The target is a cupin domain-containing protein from Dietzia lutea, annotated as an (S)-ureidoglycine aminohydrolase.

Target sequence: MTYPDARIISGDPAAVGLRLFQSDDGRVASGFARHAPSEVWIELPVDEVLLCLEGHVTITPDEGEPVDVRPGELVWLPAGTNATWRFHETTVDVFNVVKRAQA

Starting nanobody, numbered sequentially along the chain: QVQLVQSGGGLVQAGGSLRLSCAASVRLSRLVKMGWYRQAPGKQRELVADIRRDGSTNYADSGKGRFTISRDNAKNTVYLQMNRLKPEDTAVYYCHAQEGGPYPIFAWGQGTQVTVSS

A model of the two together, with the target as the first chain:
Amino acid sequence: MTYPDARIISGDPAAVGLRLFQSDDGRVASGFARHAPSEVWIELPVDEVLLCLEGHVTITPDEGEPVDVRPGELVWLPAGTNATWRFHETTVDVFNVVKRAQA
Amino acid sequence: QVQLVQSGGGLVQAGGSLRLSCAASVRLSRLVKMGWYRQAPGKQRELVADIRRDGSTNYADSGKGRFTISRDNAKNTVYLQMNRLKPEDTAVYYCHAQEGGPYPIFAWGQGTQVTVSS
């Protein structure tokens, strides 16, 4: 499975998480993550669906409009989305990532 | 979690060289990348250089052409060779690693002071 590459721009995300599920073929993973206030550029090679449970993150794609994500909000990030994630405060989310099938 | 142990650093005159080392508690092939950030007093921590699992390297503009990152996979160790040091390079240097997984997890070394006197 290709993992996201990331670069810390400011702060220390101090990321902590629990993986709840991973498919046998390694194409799907789901779980929780918590991030401290920080700013991180992330190269996303997989589709991600993210549900914010606590906090506030702004996701600014390199090519696109920023998206604010607050508790109760759901966002889809297509594979290939390279974006700056700004965690304004301690943020907890549920993530679901899916590796796209190769044609 | 991944433990990172740094060595190297110290005081050097402008124009001098230093080599920083960082040993990981896991095989480097389990990491997405490994490298160095630095933080000067009153400034934000900034990337200096990193090396990805496939061996590709990335350098911040501030050290490009003067700094070289390399690794020894057998020793689980990454090195930063810093040449032609300037007073502006004075900072605490932190070894950094990103673990593999569906979300980025970062590990940090303890930090080492690099001081470049004019």

All structures and binding effects described here are computed predictions, not experimental measurements.

The first candidate carries Arg52Lys, in the binder's CDR2, where arginine forms a salt bridge with the target's Asp5. Judged against the starting design, its predicted hold on the target is firmer. Lysine keeps the bridge, while binder Gln98 and Phe106 gain contact with target Ala6 and Val40. The smaller charged group may let its neighbours settle closer. The edit is kept.

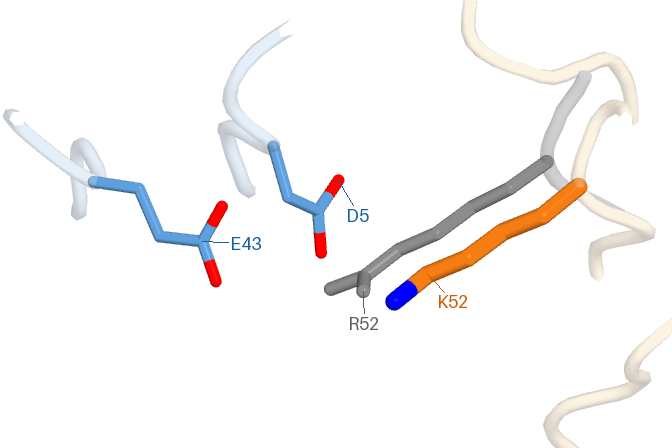
Arg52Lys beside target Asp5 and Glu43, with the old side chain in gray, the new one in orange and target residues in blue. In every panel, a dashed line is a polar contact in that particular model; the text counts only contacts that most of the models share.

Lys33His changes a CDR1 lysine that makes a salt bridge with target Asp5 and a hydrogen bond to the Ala6 backbone. Predicted binding moves downward. Histidine hydrogen-bonds to both residues, but it is mostly uncharged at neutral pH, and the lost salt bridge is the likely cost. Lysine stays.

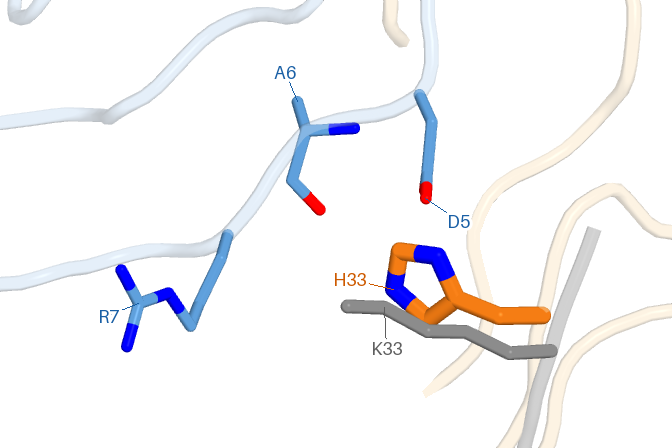
Lys33His with target Asp5, Ala6 and Arg7.

Lys33Ala cuts the same lysine, the partner of target Asp5 and Ala6, back to a methyl group. Versus the best design so far, it is predicted to bind far worse. No reliable bound arrangement emerges. Alanine offers neither charge nor a side-chain hydrogen bond, which suggests that these interactions anchor the binder. The edit is dropped.

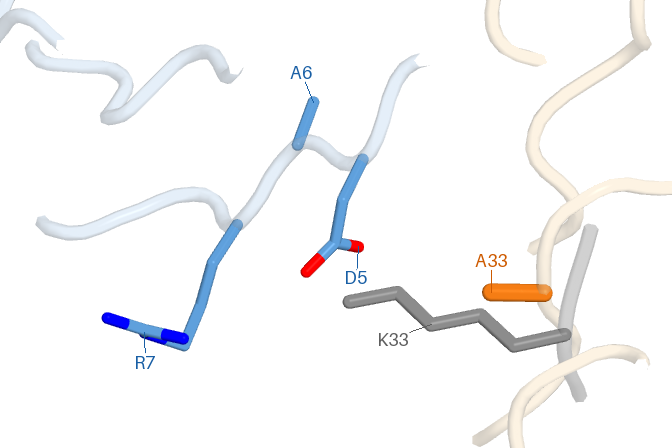
Lys33Ala with target Asp5, Ala6 and Arg7.

Tyr103His alters a CDR3 tyrosine that lies against target Ala15, Val16, Ala33 and Phe95 and hydrogen-bonds to the Gly17 backbone. With it in place, the modelled binder falls far behind the best design so far. Its position on the target is uncertain, but a polar imidazole plausibly suits this greasy patch poorly. Tyrosine is retained.

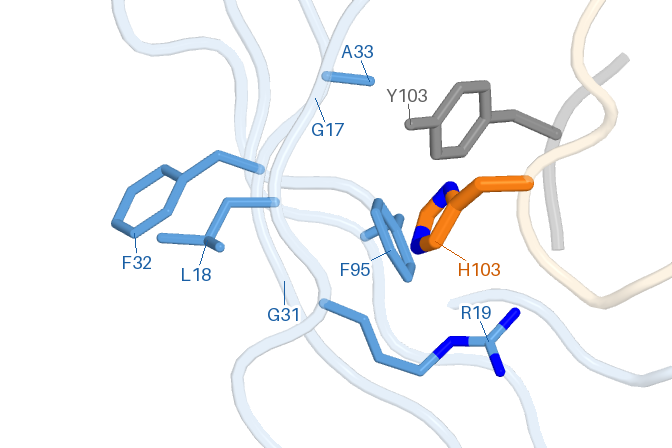
Tyr103His, laid onto the earlier design's pose, near target Gly17, Ala33 and Phe95.

Gly100Phe+Pro102Val changes a CDR3 glycine that grazes target Tyr3 and a proline that rests on Arg19, Phe95 and Val97. The predicted hold is looser than that of the best design so far. Phe100 finds no lasting partner, and Val102 keeps only Phe95. Reduced contact or altered loop shape could be responsible, and neither edit is kept.

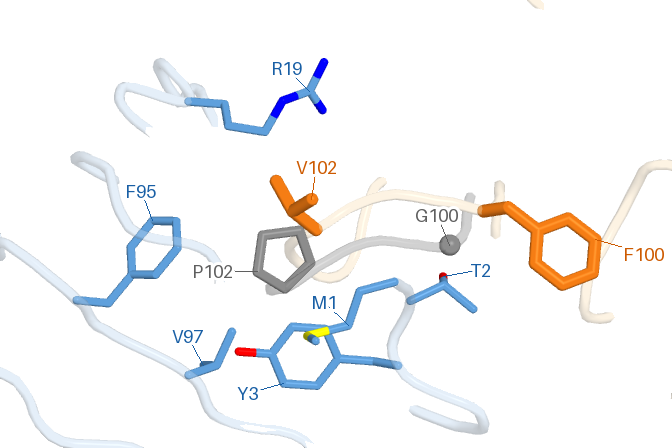
Gly100Phe+Pro102Val near target Tyr3, Arg19, Phe95 and Val97.

Tyr103Ile+Ile105Thr replaces the tyrosine on the target's Ala33 and Phe95 patch, along with an isoleucine that only brushes target Ala15. The computed direction for binding is upward. Ile103 retains Ala33 and Phe95 without the Gly17 hydrogen bond, and Thr105 settles against Ala15. Nonpolar contact thus seems to matter more at 103 than an aromatic ring, though the gain belongs to the pair. Both are carried forward.

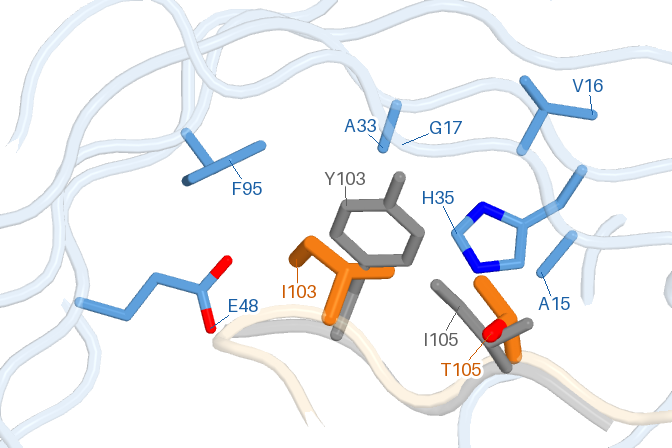
Tyr103Ile+Ile105Thr with target Ala15, Gly17, Ala33 and Phe95.

Gly101Val adds a side chain where CDR3 skims target Tyr3 and Pro4. It is expected to bind worse than the best design so far. Valine meets Tyr3, but binder Pro102 loses target Ala29. The loop may need glycine's backbone freedom to place its neighbours, and glycine remains.

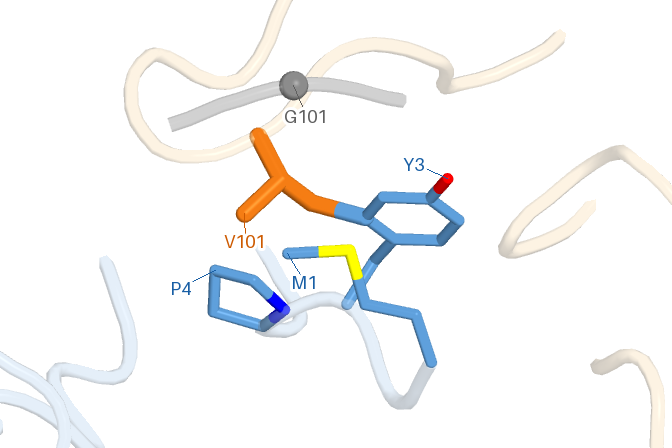
Gly101Val near target Met1, Tyr3 and Pro4.

Ile103Arg+Thr105Phe replaces the binder residues touching target Ala33 and Phe95, and Ala15, respectively. In the prediction, this candidate underperforms the best design so far by a wide margin. The complex cannot be modelled with confidence. A charge on the nonpolar patch and extra bulk at 105 are both possible causes, and the pair is discarded.

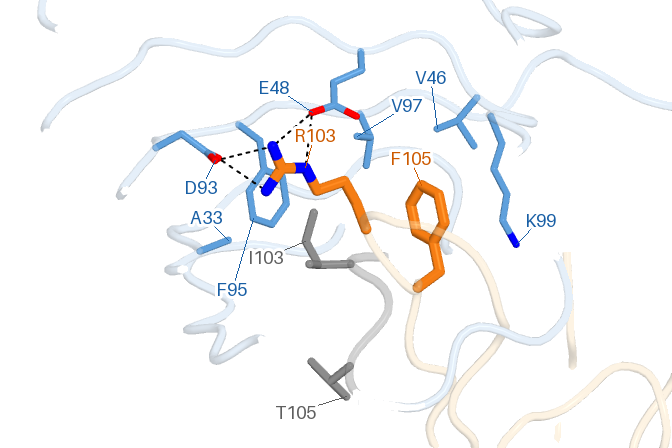
Ile103Arg+Thr105Phe near target Ala33, Glu48, Phe95 and Val97.

Gly100Met+Thr105Phe enlarges the glycine near target Tyr3 and the threonine on target Ala15. Its computed hold is far looser than that of the best design so far. Met100 only grazes Arg19, while Phe105 spreads over Val16, Gly17, Ala33 and Phe95, and binder Ile103 loses Ala33. The ring seems to compete for Ile103's place, although it is never tested alone. Neither edit is adopted.

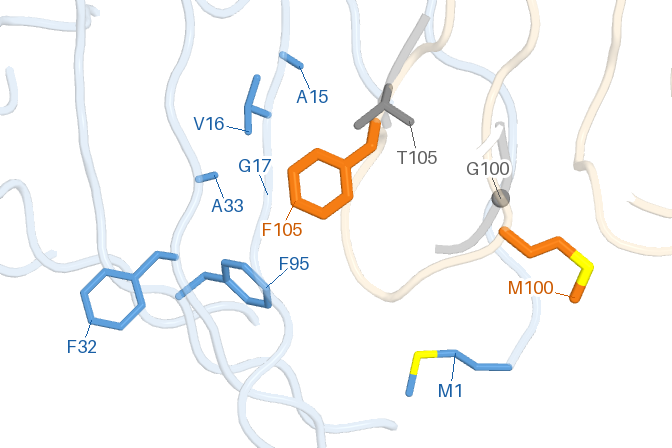
Gly100Met+Thr105Phe with target Val16, Gly17, Ala33 and Phe95.

Asn58Tyr+Pro102Tyr changes a CDR2 asparagine with no regular target partner and the CDR3 proline now touching target Ala29 and Phe95. Predicted binding shifts upward. Tyr58 lies against Arg7, while Tyr102 reaches Met1, Tyr3, Ala29, Val46 and Val97 and hydrogen-bonds to the Gly26 backbone. Aromatic faces suit both arginine and nonpolar surfaces, so either ring could contribute. Both are kept.

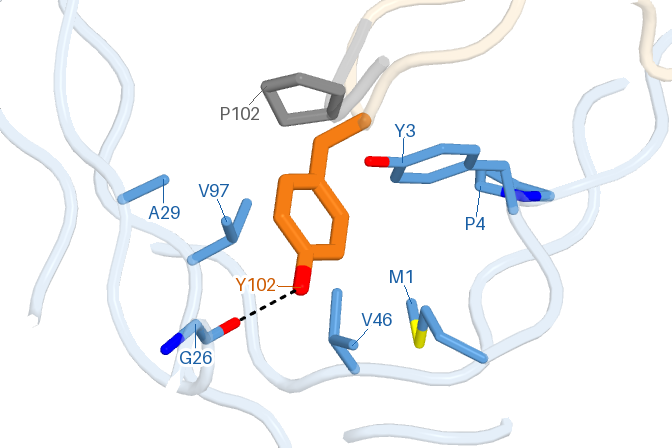
Pro102Tyr among target Met1, Tyr3, Gly26, Ala29, Val46 and Val97.

Gly101Arg puts a long, charged side chain on the glycine that skims target Tyr3 and Pro4. Versus the best design so far, modelled binding is worse. Arginine contacts Tyr3, and binder Tyr102 gains target Arg19 but loses Val46, while binder Pro104 loses target Ile42. As with valine, a local contact seems to come at the price of shifting the loop. Gly101 stays.

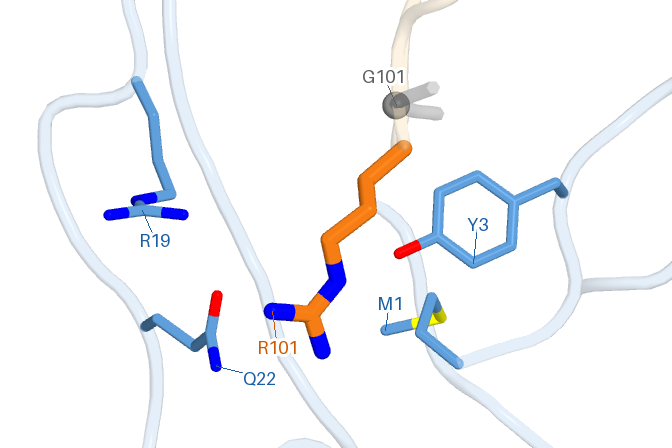
Gly101Arg near target Tyr3, Arg19 and Gln22.

Val32Asn+Gly100Pro changes a CDR1 valine in light contact with target Tyr3 and Pro4, and the CDR3 glycine near Tyr3. With these edits, the binder is predicted to outbind the best design so far. Asn32 hydrogen-bonds to the Pro4 backbone, Pro100 rests against Tyr3, and binder Lys52 gains a salt bridge to target Glu43. A closer fit to the target's N-terminal segment may explain the result. The pair is carried forward.

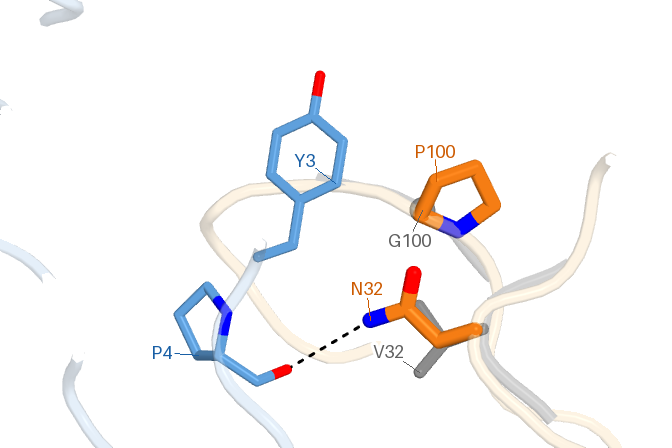
Val32Asn+Gly100Pro with target Tyr3 and Pro4.

His96Ile edits the base of CDR3, where histidine has no consistent contact with the target. Judged against the best design so far, the predicted hold is firmer. Isoleucine merely brushes target Ile8. Elsewhere, binder Asp50 gains a salt bridge to target Arg7, and the bridge from binder Lys52 to target Glu43 disappears. These contacts do not clearly explain the gain, which may be indirect. Ile96 is kept.

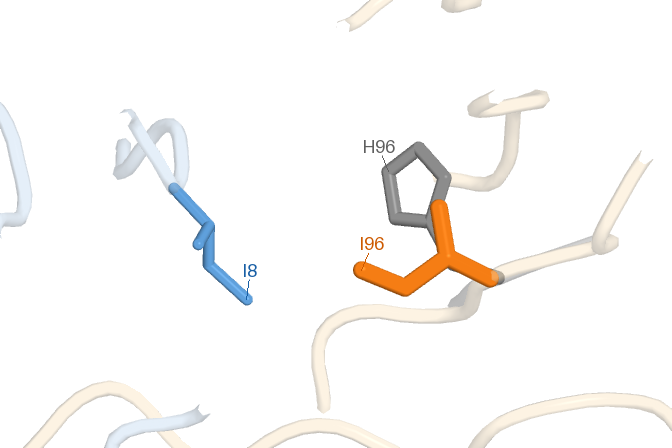
His96Ile beside target Ile8.

Tyr102Phe+Thr105Leu removes the hydroxyl from the ring touching target Tyr3, Ala29, Val46 and Val97, and enlarges the residue on Ala15. The computed effect on binding is downward. Phe102 moves to Gly17, Leu18, Arg19 and Phe95, and Leu105 hardly meets Ala15. Binder Asn32 and Gln98 switch their hydrogen bonds from the target's Pro4 backbone to that of Tyr3. Either edit might cause this rearrangement, and both are dropped.

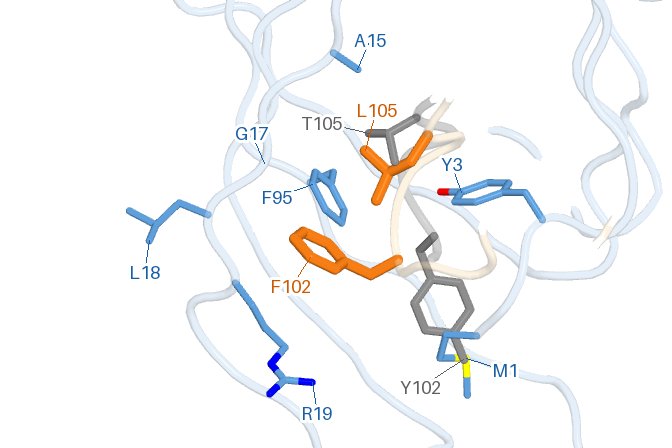
Tyr102Phe+Thr105Leu with target Ala15, Gly17, Leu18, Arg19 and Phe95.

Gly101Glu+Tyr102Trp changes the glycine near target Tyr3 and Pro4 together with the tyrosine spanning Tyr3, Ala29, Val46 and Val97. It is predicted to bind worse than the best design so far. Glu101 only skims Tyr3, and Trp102 keeps Ala29 but otherwise turns to Arg19, Gln22 and Ser30. Binder Lys33 and Lys52 sit less closely against target Asp5. The larger ring may not fit tyrosine's site, though losing glycine could suffice. Neither is kept.

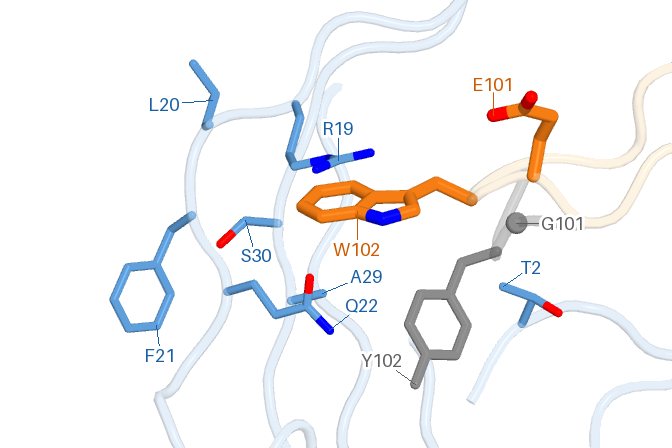
Gly101Glu+Tyr102Trp with target Arg19, Gln22, Ala29 and Ser30.

Tyr58Gln+Phe106Ile replaces the CDR2 ring on target Arg7 and the CDR3 ring on target Ala6, Ile8 and Pro13. This candidate appears, in the model, to underperform the best design so far. Gln58 hydrogen-bonds to Arg7, but binder Asp50 loses its bridge to that residue, and Ile106 reaches only Ile8. The smaller side chains probably cover this strand less well. Both rings stay.

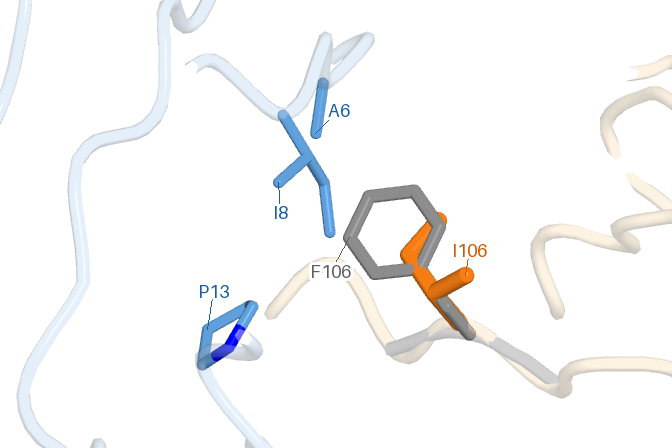
Phe106Ile with target Ala6, Ile8 and Pro13.

Pro100Asn exchanges the CDR3 proline resting on target Tyr3. The predicted hold is neither clearly firmer nor looser than that of the best design so far. Asparagine touches Tyr3 too, and binder Arg45 gains a hydrogen bond to the target's Gly11 backbone. Proline's rigidity seems not to be essential, but it remains in the design.

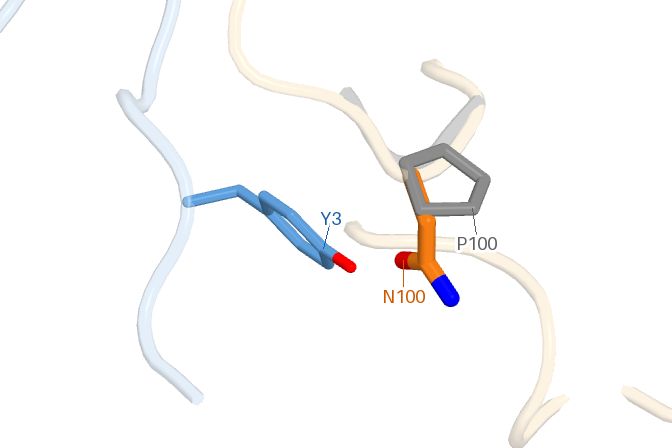
Pro100Asn beside target Tyr3.

Lys33Tyr+Gly101Thr changes the glycine near target Tyr3 and Pro4, and the lysine that binds target Asp5 and Ala6 while lying close to the like-charged Arg7. Predicted binding falls steeply. Tyr33 contacts Ala6 and keeps the backbone hydrogen bond, but the salt bridge is gone. Thr101 adds little contact, and binder Tyr102 loses target Val46. Single edits at both positions have already fared poorly, so both may contribute. The pair is discarded.

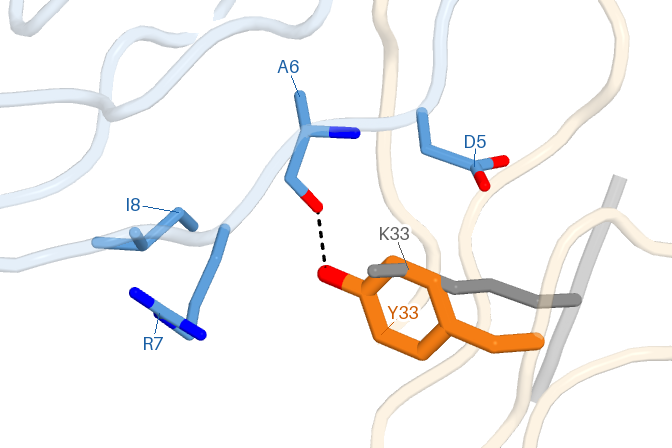
Lys33Tyr with target Asp5, Ala6, Arg7 and Ile8.

Asp50Glu+Gly101Tyr lengthens the CDR2 acid paired with target Arg7 and puts a ring on the glycine near target Tyr3 and Pro4. Versus the best design so far, it is expected to bind worse. Glu50 preserves the bridge, while Tyr101 makes only glancing contacts. Binder Tyr102 loses target Val46, and binder Thr105 loses target Ala15. A disturbed CDR3 is a plausible cause, though the acid's share is unknown. Neither edit is adopted.

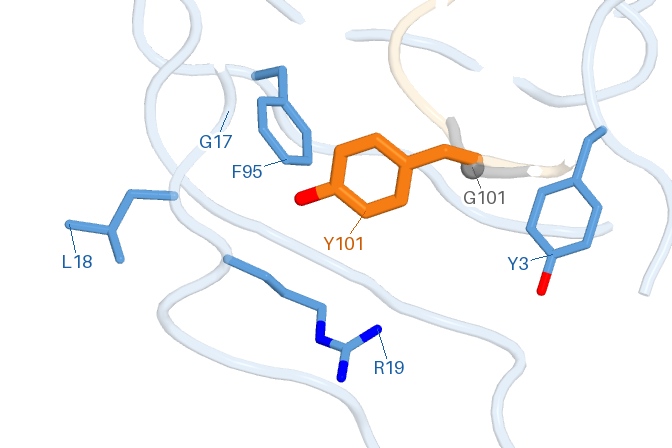
Gly101Tyr near target Tyr3, Gly17, Leu18, Arg19 and Phe95.

The best design overall carries Val32Asn+Arg52Lys+Asn58Tyr+His96Ile+Gly100Pro+Pro102Tyr+Tyr103Ile+Ile105Thr. It is predicted to bind far better than the starting nanobody, with a confidently modelled interface.

Final sequence: QVQLVQSGGGLVQAGGSLRLSCAASVRLSRLNKMGWYRQAPGKQRELVADIKRDGSTYYADSGKGRFTISRDNAKNTVYLQMNRLKPEDTAVYYCIAQEPGYIPTFAWGQGTQVTVSS

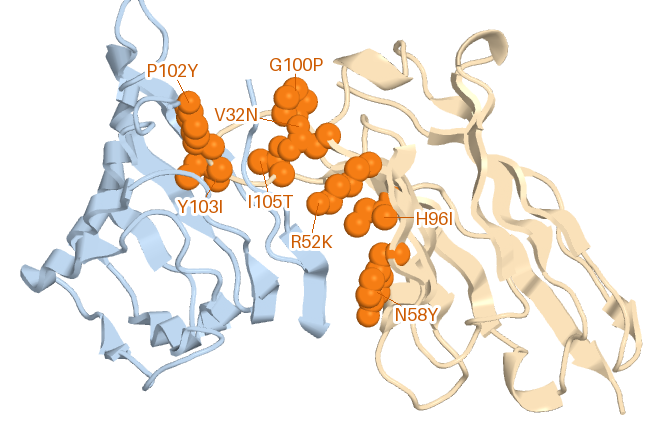
The final complex, with the target in pale blue, the binder in pale orange and side chains that differ from the start as orange spheres.

Along the target's N-terminal segment, the predictions favor complementary charges and hydrogen bonds to the backbone. Binder Lys33 and Lys52 pair with target Asp5, while binder Asp50 and Tyr58 meet target Arg7. Binder Asn32, Lys33, Gln98 and Tyr37 bond to the backbone at target Pro4, Ala6 and Ile8. Binder Phe106 and Trp108 cover target Ile8, with isoleucine at 96 preferred to histidine nearby.

In CDR3, the predictions favor tyrosine at 102 against target Tyr3, Ala29, Val46 and Val97, and a hydrophobic residue such as isoleucine at 103 against target Ala33 and Phe95. Binder Pro104 sits against target Ala6 and Ile42, a compact threonine at 105 suits target Ala15, and either proline or asparagine serves at 100. They argue against removing the charge at 33, replacing Gly101 or putting a strongly polar residue at 103. Bulky side chains at 100 or 105 and other rings at 102 also look unfavorable, though the evidence comes only from paired edits.